Designing a nanobody against a Bartonella AlpA family protein

An isoleucine on a helix offers a branched, greasy side chain among charged and aromatic neighbours. It belongs to our target, an AlpA family phage regulatory protein from Bartonella, possibly just one domain of it. All structures and binding effects here are predicted by computation, and none is measured.

The target sequence is: MNEEKLTASIEKISLFEQALLSMRLQRLVNIQDLSIYLGMSMTYIRELVKIGAFPKPIQEGRYLKWDLVEIDRYIEAKKTERDSVELS

The starting nanobody is: QVQLQESGGGLVQTGGSLRLSCKASGRGYIINETAWSRQAPGKQREFVASIGSSSGSTYYSGSVKGRFTVSRDNAKETVYLQMNDLKPEDSAVYYCAAVTHDRYSDSDEYSSYWGRGTQVTVSS

Here is the predicted structure of the unmutated complex.
């Protein structure tokens, strides 16, 4: 790998890391960032919202955003129910 | 093409219990998540509880946590809502809904379906 290809690869990784840090500092995220955060497809999240089985988005102009505090509470609730299952 | 049918509603006194059932029927689907919601006259529909088909993880609204239990019987393709310590504010039409995908497709396409609802009335 020549130096130009290596340098471009390093810069691409740095930009990716910067994007990840920015997402971690933002409280309100769009569905694309949320999909990455949760490891769930955007279409699946939308269907869960439709039946009410997922935290509701906030309307911000033309965009729908999710509050990561609410998302984290949703995840913790599911983990708590899992952990509280008694031995059969 | 999934059909959901709720049953088990009725009239019960405050402090009483009811068990609702949501039976799924149809072909060519896999259910990913099933949820219960309710709607009282003149109010917005609100989430009650949900259960994941694979993980079995449950999620409850704050108003029902500790009193209601969602569970499933995959062999009967039925999800239950056990409602204990019922209060007049629990009176509503209860709906089940499900998120599904095509059993024979590997596309990222999901659909949601709703039942017709079953009435629960809690009297003093």
């Amino acid at each position: 790998m020549n130096e130009e290809k290596l340098t471009a690869s390093i810069e691409k990784i740095s930009l990716f890391e910067q994007a990840l840090l920015s997402m971690r500092l933002q409280r309100l995220v769009n569905i694309q960032d949320l999909s990455i955060y949760l490891g769930m497809s955007m279409t699946y999240i939308r269907e869960l919202v439709k039946i009410g089985a997922f935290p509701k988005p906030i309307q911000e102009g033309r965009y729908l955003k999710w509050d990561l505090v609410e998302i984290d509470r949703y995840i913790e609730a599911k983990k708590t129910e899992r952990d509280s299952v008694e031995l059969s | 093409q999934v059909q959901l049918q709720e049953s088990g509603g009725g009239l019960v006194q405050t402090g009483g219990s009811l068990r609702l059932s949501c039976k799924a029927s149809g072909r060519g689907y896999i259910i990913n998540e099933t949820a219960w919601s309710r709607q009282a006259p003149g109010k917005q529909r609100e989430f009650v509880a949900s259960i994941g088909s694979s993980s079995g993880s449950t999620y409850y609204s704050g108003s029902v946590k500790g009193r209601f239990t969602v569970s499933r019987d995959n062999a009967k393709e039925t999800v239950y809502l056990q409602m204990n310590d019922l209060k007049p504010e629990d009176s509503a039409v209860y709906y089940c809904a499900a998120v599904t995908h095509d059993r024979y497709s590997d596309s990222d396409e999901y659909s949601s379906y709703w039942g017709r609802g079953t009435q629960v009335t809690v009297s003093s």

Numbering runs sequentially along each chain rather than following an antibody scheme. That isoleucine is the target's Ile51, and the nanobody initially meets it with Ala35, Ala97, Val99 and Trp114. Each round mutates the nanobody's parent sequence, meaning the best design so far.

Problem. What happens with Glu33Trp in CDR1, Tyr59Phe in CDR2 and Ala97Phe in CDR3?

Solution. The predicted effect is strongly negative, and no reliable complex emerges. In the parent sequence, Glu33 forms a salt bridge with target Lys78, Tyr59 rests on target Tyr74, and Ala97 meets target Ile51. Lost charge pairing or added bulk could be responsible. The starting design stays.

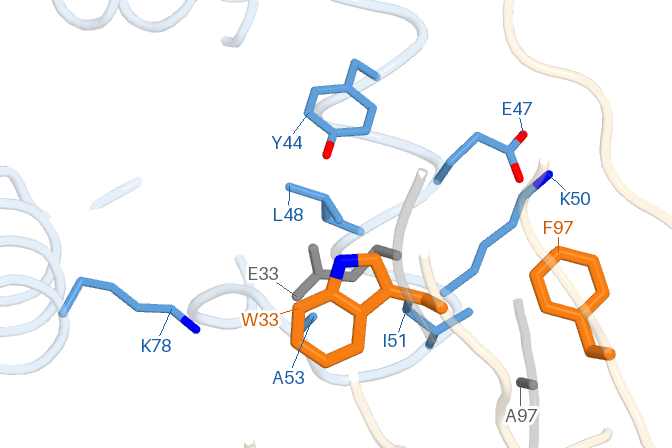
Glu33Trp and Ala97Phe near target Leu48, Ile51 and Lys78, with old side chains gray, new ones orange and target residues blue. The close-ups each come from a single predicted structure, whose polar contacts are dashed; some don't hold up in repeat predictions, and the text doesn't count them.

Problem. Does Tyr110Arg, exchanging a CDR3 ring for a flexible cation, matter?

Solution. Predicted affinity is essentially unchanged, so the parent sequence stands. Arginine lies against target Thr43, Tyr44 and Glu47 just as tyrosine does, its long stem apparently substituting for the ring. Nanobody Glu33 also gains a hydrogen bond to target Tyr44, without evident benefit.

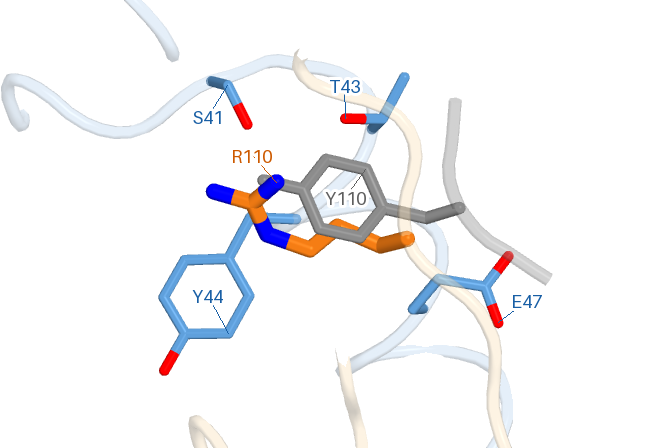
Tyr110Arg beside target Thr43, Tyr44 and Glu47.

Problem. How does Ala35Leu in CDR1 fare with Ser50Tyr and Ser57Ala in CDR2?

Solution. The variant scores far below the parent sequence and is dropped, with no trustworthy placement on the target. Before mutation, Ala35 contacts target Ile51, Ser50 grazes target Ala53, and Ser57 leans on target Lys78. The two enlarged side chains may crowd the interface, but we cannot separate the causes.

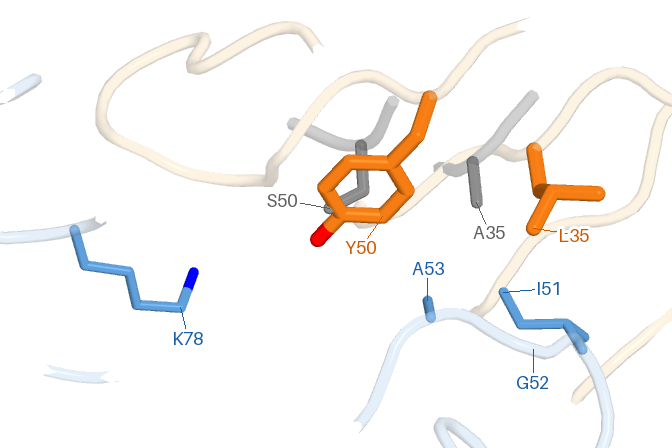
Ala35Leu and Ser50Tyr near target Ile51, Gly52 and Ala53.

Problem. What about Ser50Gln alone, in CDR2?

Solution. It is predicted to bind more tightly and becomes the parent sequence. Where serine only brushes target Ala53, glutamine packs against it and target Tyr74, hydrogen bonding to the alanine's backbone and to the tyrosine. A longer arm with a polar amide seems to suit this gap. Nanobody Tyr59 also gains contact with target Lys78, while Ala35 eases away from target Ile51.

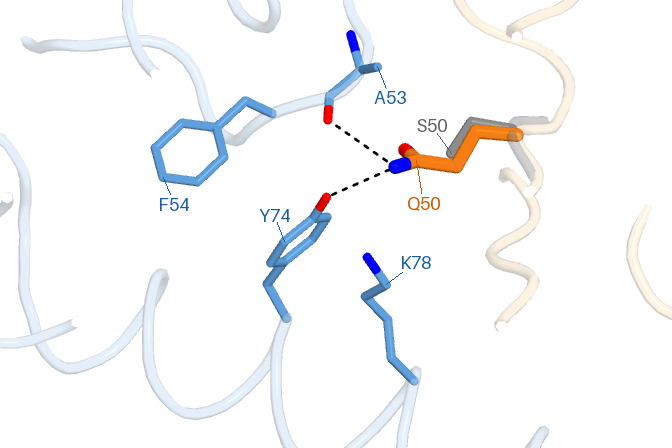
Ser50Gln with target Ala53, Phe54 and Tyr74.

Problem. What follows from Ala35Met in CDR1 with Ala97Arg in CDR3?

Solution. The pair is expected to reduce affinity sharply and is discarded; the binding arrangement becomes uncertain. Both alanines lie near target Ile51, with Ala97 packed directly against it. Long side chains may lack room here, and arginine brings charge to a nonpolar contact.

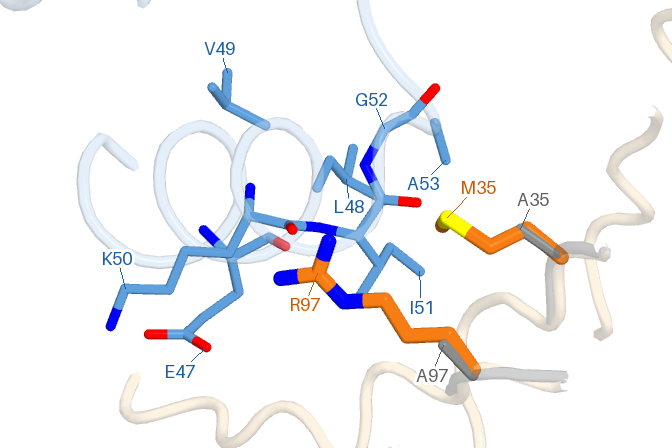
Ala35Met and Ala97Arg near target Ile51 and Ala53, with the variant laid onto the earlier design's pose.

Problem. Suppose two CDR2 neighbours shrink, through Ser57Gly and Thr58Ser. What then?

Solution. The predicted effect is positive, and both mutations are carried forward. Glycine gives up serine's packing on target Lys78, only skimming it and Arg82. Ser58 settles against target Glu81, which threonine hardly reaches in the parent sequence. Smaller residues may let the loop sit more comfortably along this helix, though neither can be credited alone.

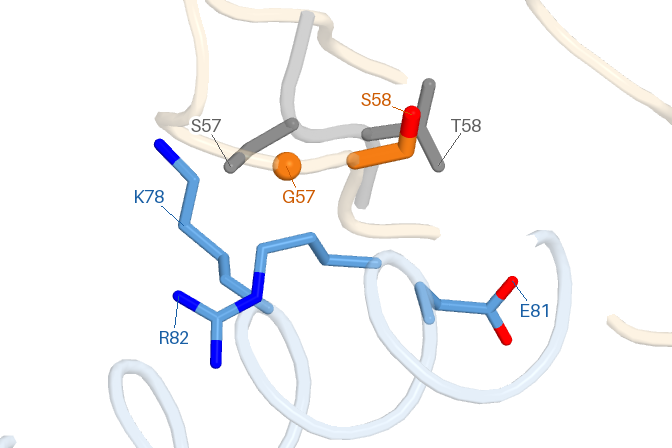
Ser57Gly and Thr58Ser facing target Lys78, Glu81 and Arg82.

Problem. How does CDR2 respond to Gly57Asp with Tyr59Trp?

Solution. This design is predicted to bind much more weakly, yields no dependable complex and is set aside. Gly57 lies near target Lys78 and Arg82, so an acid looks plausible, but it also restricts the backbone. Tryptophan may be too wide for tyrosine's place against target Tyr74, Ala77 and Lys78.

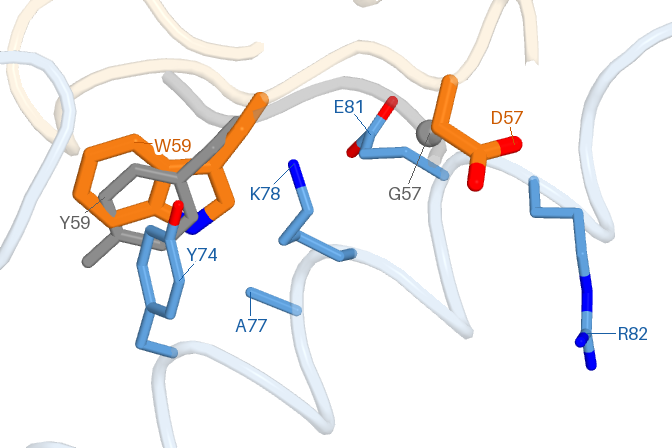
Gly57Asp and Tyr59Trp near target Tyr74, Ala77, Lys78 and Arg82.

Problem. What if Gly52Thr and Ser55Asp in CDR2 accompany Tyr110Arg in CDR3?

Solution. The combination is expected to enhance affinity and becomes the parent sequence. Thr52 hydrogen bonds to target Lys78, where glycine has no lasting contact. Asp55 packs against target Arg82, which serine merely grazes, placing an acid beside a base. Arg110 keeps the contacts with target Thr43, Tyr44 and Glu47, and nanobody Glu33 again bonds to target Tyr44. Since Tyr110Arg alone was neutral earlier, the CDR2 pair is the likelier source of the gain.

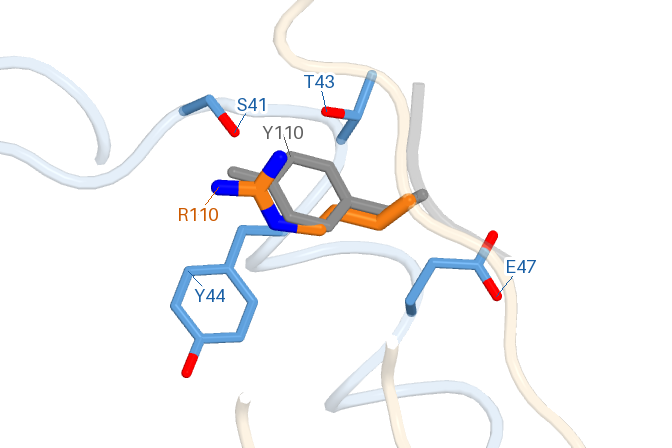
Tyr110Arg against target Thr43, Tyr44 and Glu47.

Problem. Where do Glu33His in CDR1 and Tyr59Phe in CDR2 lead?

Solution. They score far below the parent sequence, which stays. Histidine keeps the hydrogen bond to target Tyr44 and contact with Leu48, but loses the salt bridge to target Lys78. Phe59 still covers target Tyr74 and Ala77, adding Lys78. Elsewhere, nanobody Gln50 loses its bond to the target's Ala53 backbone and its packing on Tyr74, and nanobody Asp55 leaves target Arg82. These losses apparently outweigh a new backbone hydrogen bond from nanobody Asn32 to target Tyr44.

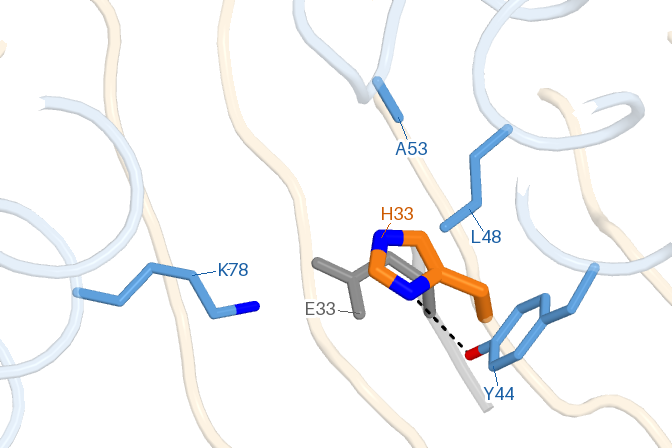
Glu33His among target Tyr44, Leu48 and Lys78.

Problem. What does Ser112Arg do by itself in CDR3?

Solution. It is expected to reduce affinity greatly, leaves the complex poorly defined and is rejected. Ser112 hydrogen bonds to target Glu47 through both backbone and side chain. Arginine offers a complementary charge, but probably cannot reproduce that short, close arrangement.

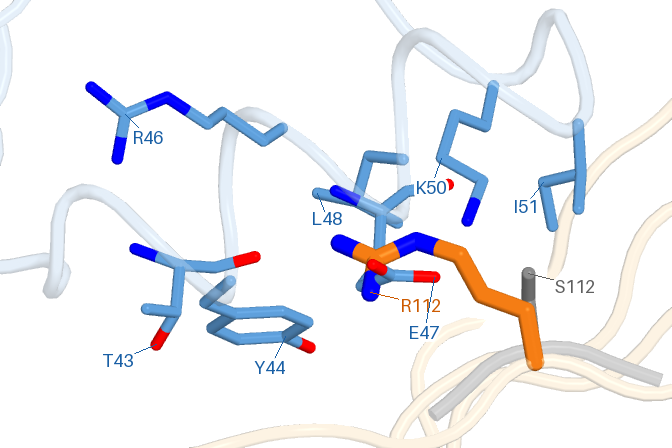
Ser112Arg near target Glu47, Lys50 and Ile51, with the variant laid onto the earlier design's pose.

Problem. How about Gly57Ala in CDR2, with Arg110Thr and Ser112Leu in CDR3?

Solution. The predicted effect is heavily negative, with no convincing placement, so none is kept. Leucine lacks the hydroxyl that Ser112 offers target Glu47, and threonine is much shorter than the arginine spanning target Thr43, Tyr44 and Glu47. Alanine may also stiffen the loop near target Lys78. Any of these could contribute.

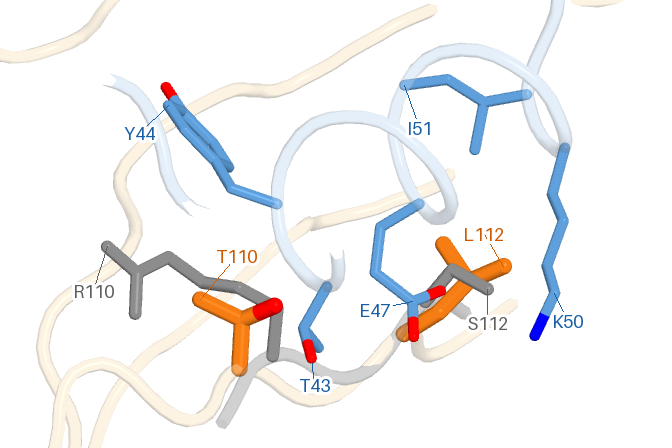
Arg110Thr and Ser112Leu near target Thr43, Tyr44 and Glu47.

Problem. What comes of two conservative mutations, Tyr59Phe in CDR2 and Ala97Val in CDR3?

Solution. The variant is predicted to bind far more weakly, and the parent sequence remains. Phe59 adds target Lys78 to its contacts with Tyr74 and Ala77, and Val97 still meets target Ile51. Nanobody Val99, however, loses target Leu48. The larger residue at 97 might displace it, but these modest changes do not fully explain so large a drop.

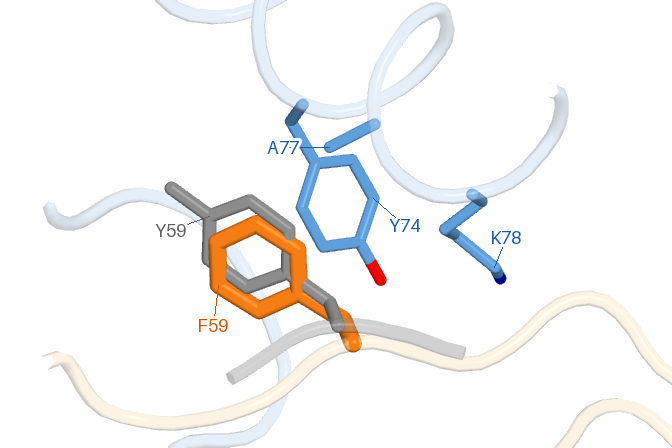
Tyr59Phe beside target Tyr74, Ala77 and Lys78.

Problem. What results from Asp55Trp in CDR2, with Ala98Leu and Ser112Tyr in CDR3?

Solution. The trio scores far below the parent sequence and is dropped, lacking a credible bound arrangement. Tryptophan removes the acid beside target Arg82, leucine enlarges a residue that scarcely reaches target Ile51, and tyrosine replaces the compact partner of target Glu47. The earlier Ser112Arg result makes position 112 a suspect without clearing the others.

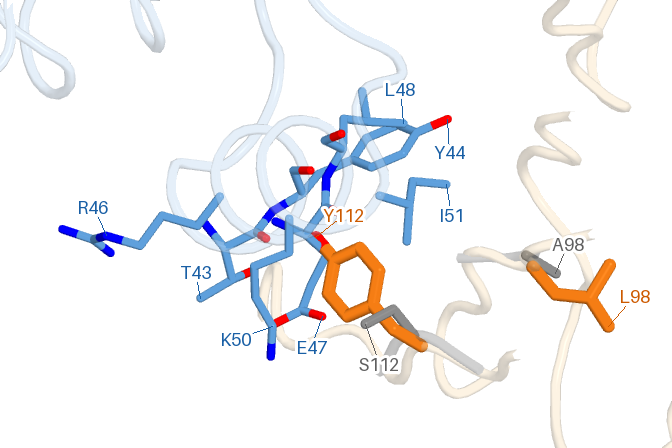
Ala98Leu and Ser112Tyr near target Glu47 and Ile51, with the variant laid onto the earlier design's pose.

Problem. How do Gly57Tyr in CDR2 and Glu109Gln in CDR3 compare with the parent sequence?

Solution. They are expected to reduce affinity and are not retained. Unlike glycine, Tyr57 packs along target Lys78, Lys79 and Arg82 and hydrogen bonds to the arginine, but nanobody Asp55 loses its contact with that same residue. Position 109 only skims target Thr43 either way. The ring may be displacing a more useful partner.

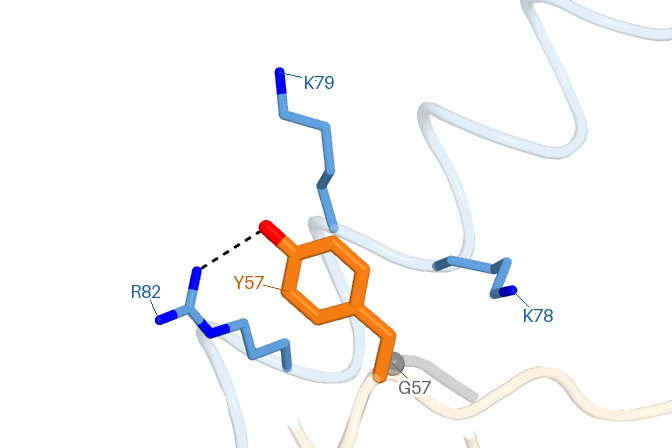
Gly57Tyr alongside target Lys78, Lys79 and Arg82.

Problem. What is the effect of Glu33Asp in CDR1, Gly56Thr in CDR2 and Arg110Gln in CDR3?

Solution. The predicted effect is strongly negative, so the parent sequence holds. Aspartate keeps the charge but loses the salt bridge to target Lys78, probably through shorter reach. Gln110 retains target Thr43 and Tyr44 but misses Glu47, while position 56 trades a faint touch on target Arg82 for one on Lys78. Nanobody Gln50 also stops packing on target Tyr74, and nanobody Thr52 and Asp55 release target Lys78 and Arg82, suggesting a general loosening.

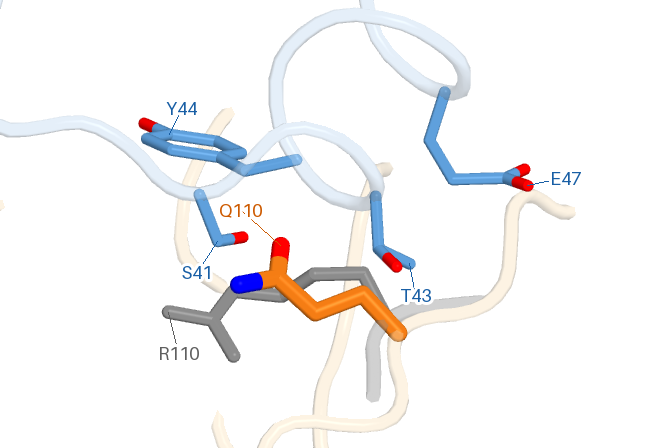
Arg110Gln near target Thr43, Tyr44 and Glu47.

Problem. Does removing one methyl group, through Ala35Gly in CDR1, make a difference?

Solution. The variant is predicted to bind much more weakly and is discarded, its position on the target unresolved. Ala35 only brushes target Ile51 and Ala53, so contacts explain little. Alanine may instead support the nanobody's local structure, which flexible glycine could unsettle.

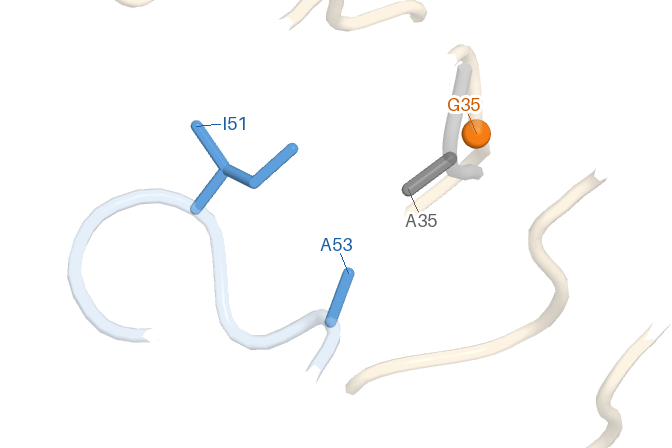
Ala35Gly near target Ile51 and Ala53, with the variant laid onto the earlier design's pose.

Problem. What happens when Gly57Tyr in CDR2 is paired with Ser111Tyr in CDR3?

Solution. The pair scores below the parent sequence and is not kept. Tyr57 again engages target Lys78, Lys79 and Arg82, while position 111 stays marginal to target Glu47. Nanobody Ile51, Gly56 and Arg72 gain packing, a backbone hydrogen bond and a salt bridge, respectively, with target Asp83. Yet nanobody Asp55 again loses target Arg82, a loss that may matter more than the added contacts.

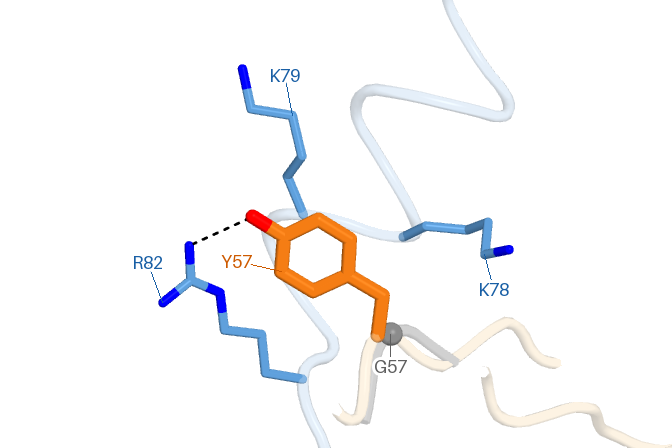
Gly57Tyr with target Lys78, Lys79 and Arg82.

The best design overall carries Ser50Gln, Gly52Thr, Ser55Asp, Ser57Gly, Thr58Ser and Tyr110Arg. It is predicted to bind far more tightly than the start, with a confidently modelled interface.

Its sequence is: QVQLQESGGGLVQTGGSLRLSCKASGRGYIINETAWSRQAPGKQREFVAQITSSDGGSYYSGSVKGRFTVSRDNAKETVYLQMNDLKPEDSAVYYCAAVTHDRYSDSDERSSYWGRGTQVTVSS

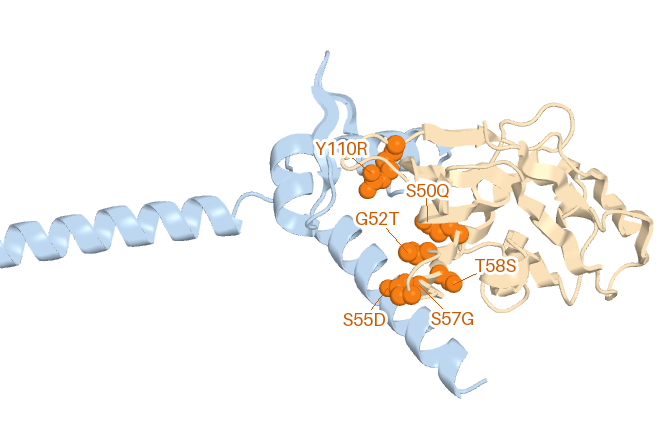
The whole final complex, with the target pale blue, the nanobody pale orange and side chains that differ from the start as orange spheres.

What does this target want? Around its Ile51, the predictions favor a close nonpolar fit from nanobody Ala97, Val99 and Trp114, with alanine kept at 35. Target Glu47 is best served by compact Ser112, while either tyrosine or arginine at nanobody position 110 can cover target Thr43, Tyr44 and Glu47.

Across the rest of the site, they favor polar groups with the proper reach: nanobody Gln50 for target Ala53 and Tyr74, Glu33 and Thr52 for target Lys78, and Asp55 beside target Arg82. Nanobody Gly57 and Ser58 stay small, and Tyr59 lies against target Tyr74 and Ala77. Of these preferences, only those at 35, 50, 110 and 112 have support from single mutations. The predictions argue against adding bulk beside target Ile51, enlarging nanobody Ser112, breaking the salt bridge to target Lys78, and gaining new contacts at the expense of the one between nanobody Asp55 and target Arg82.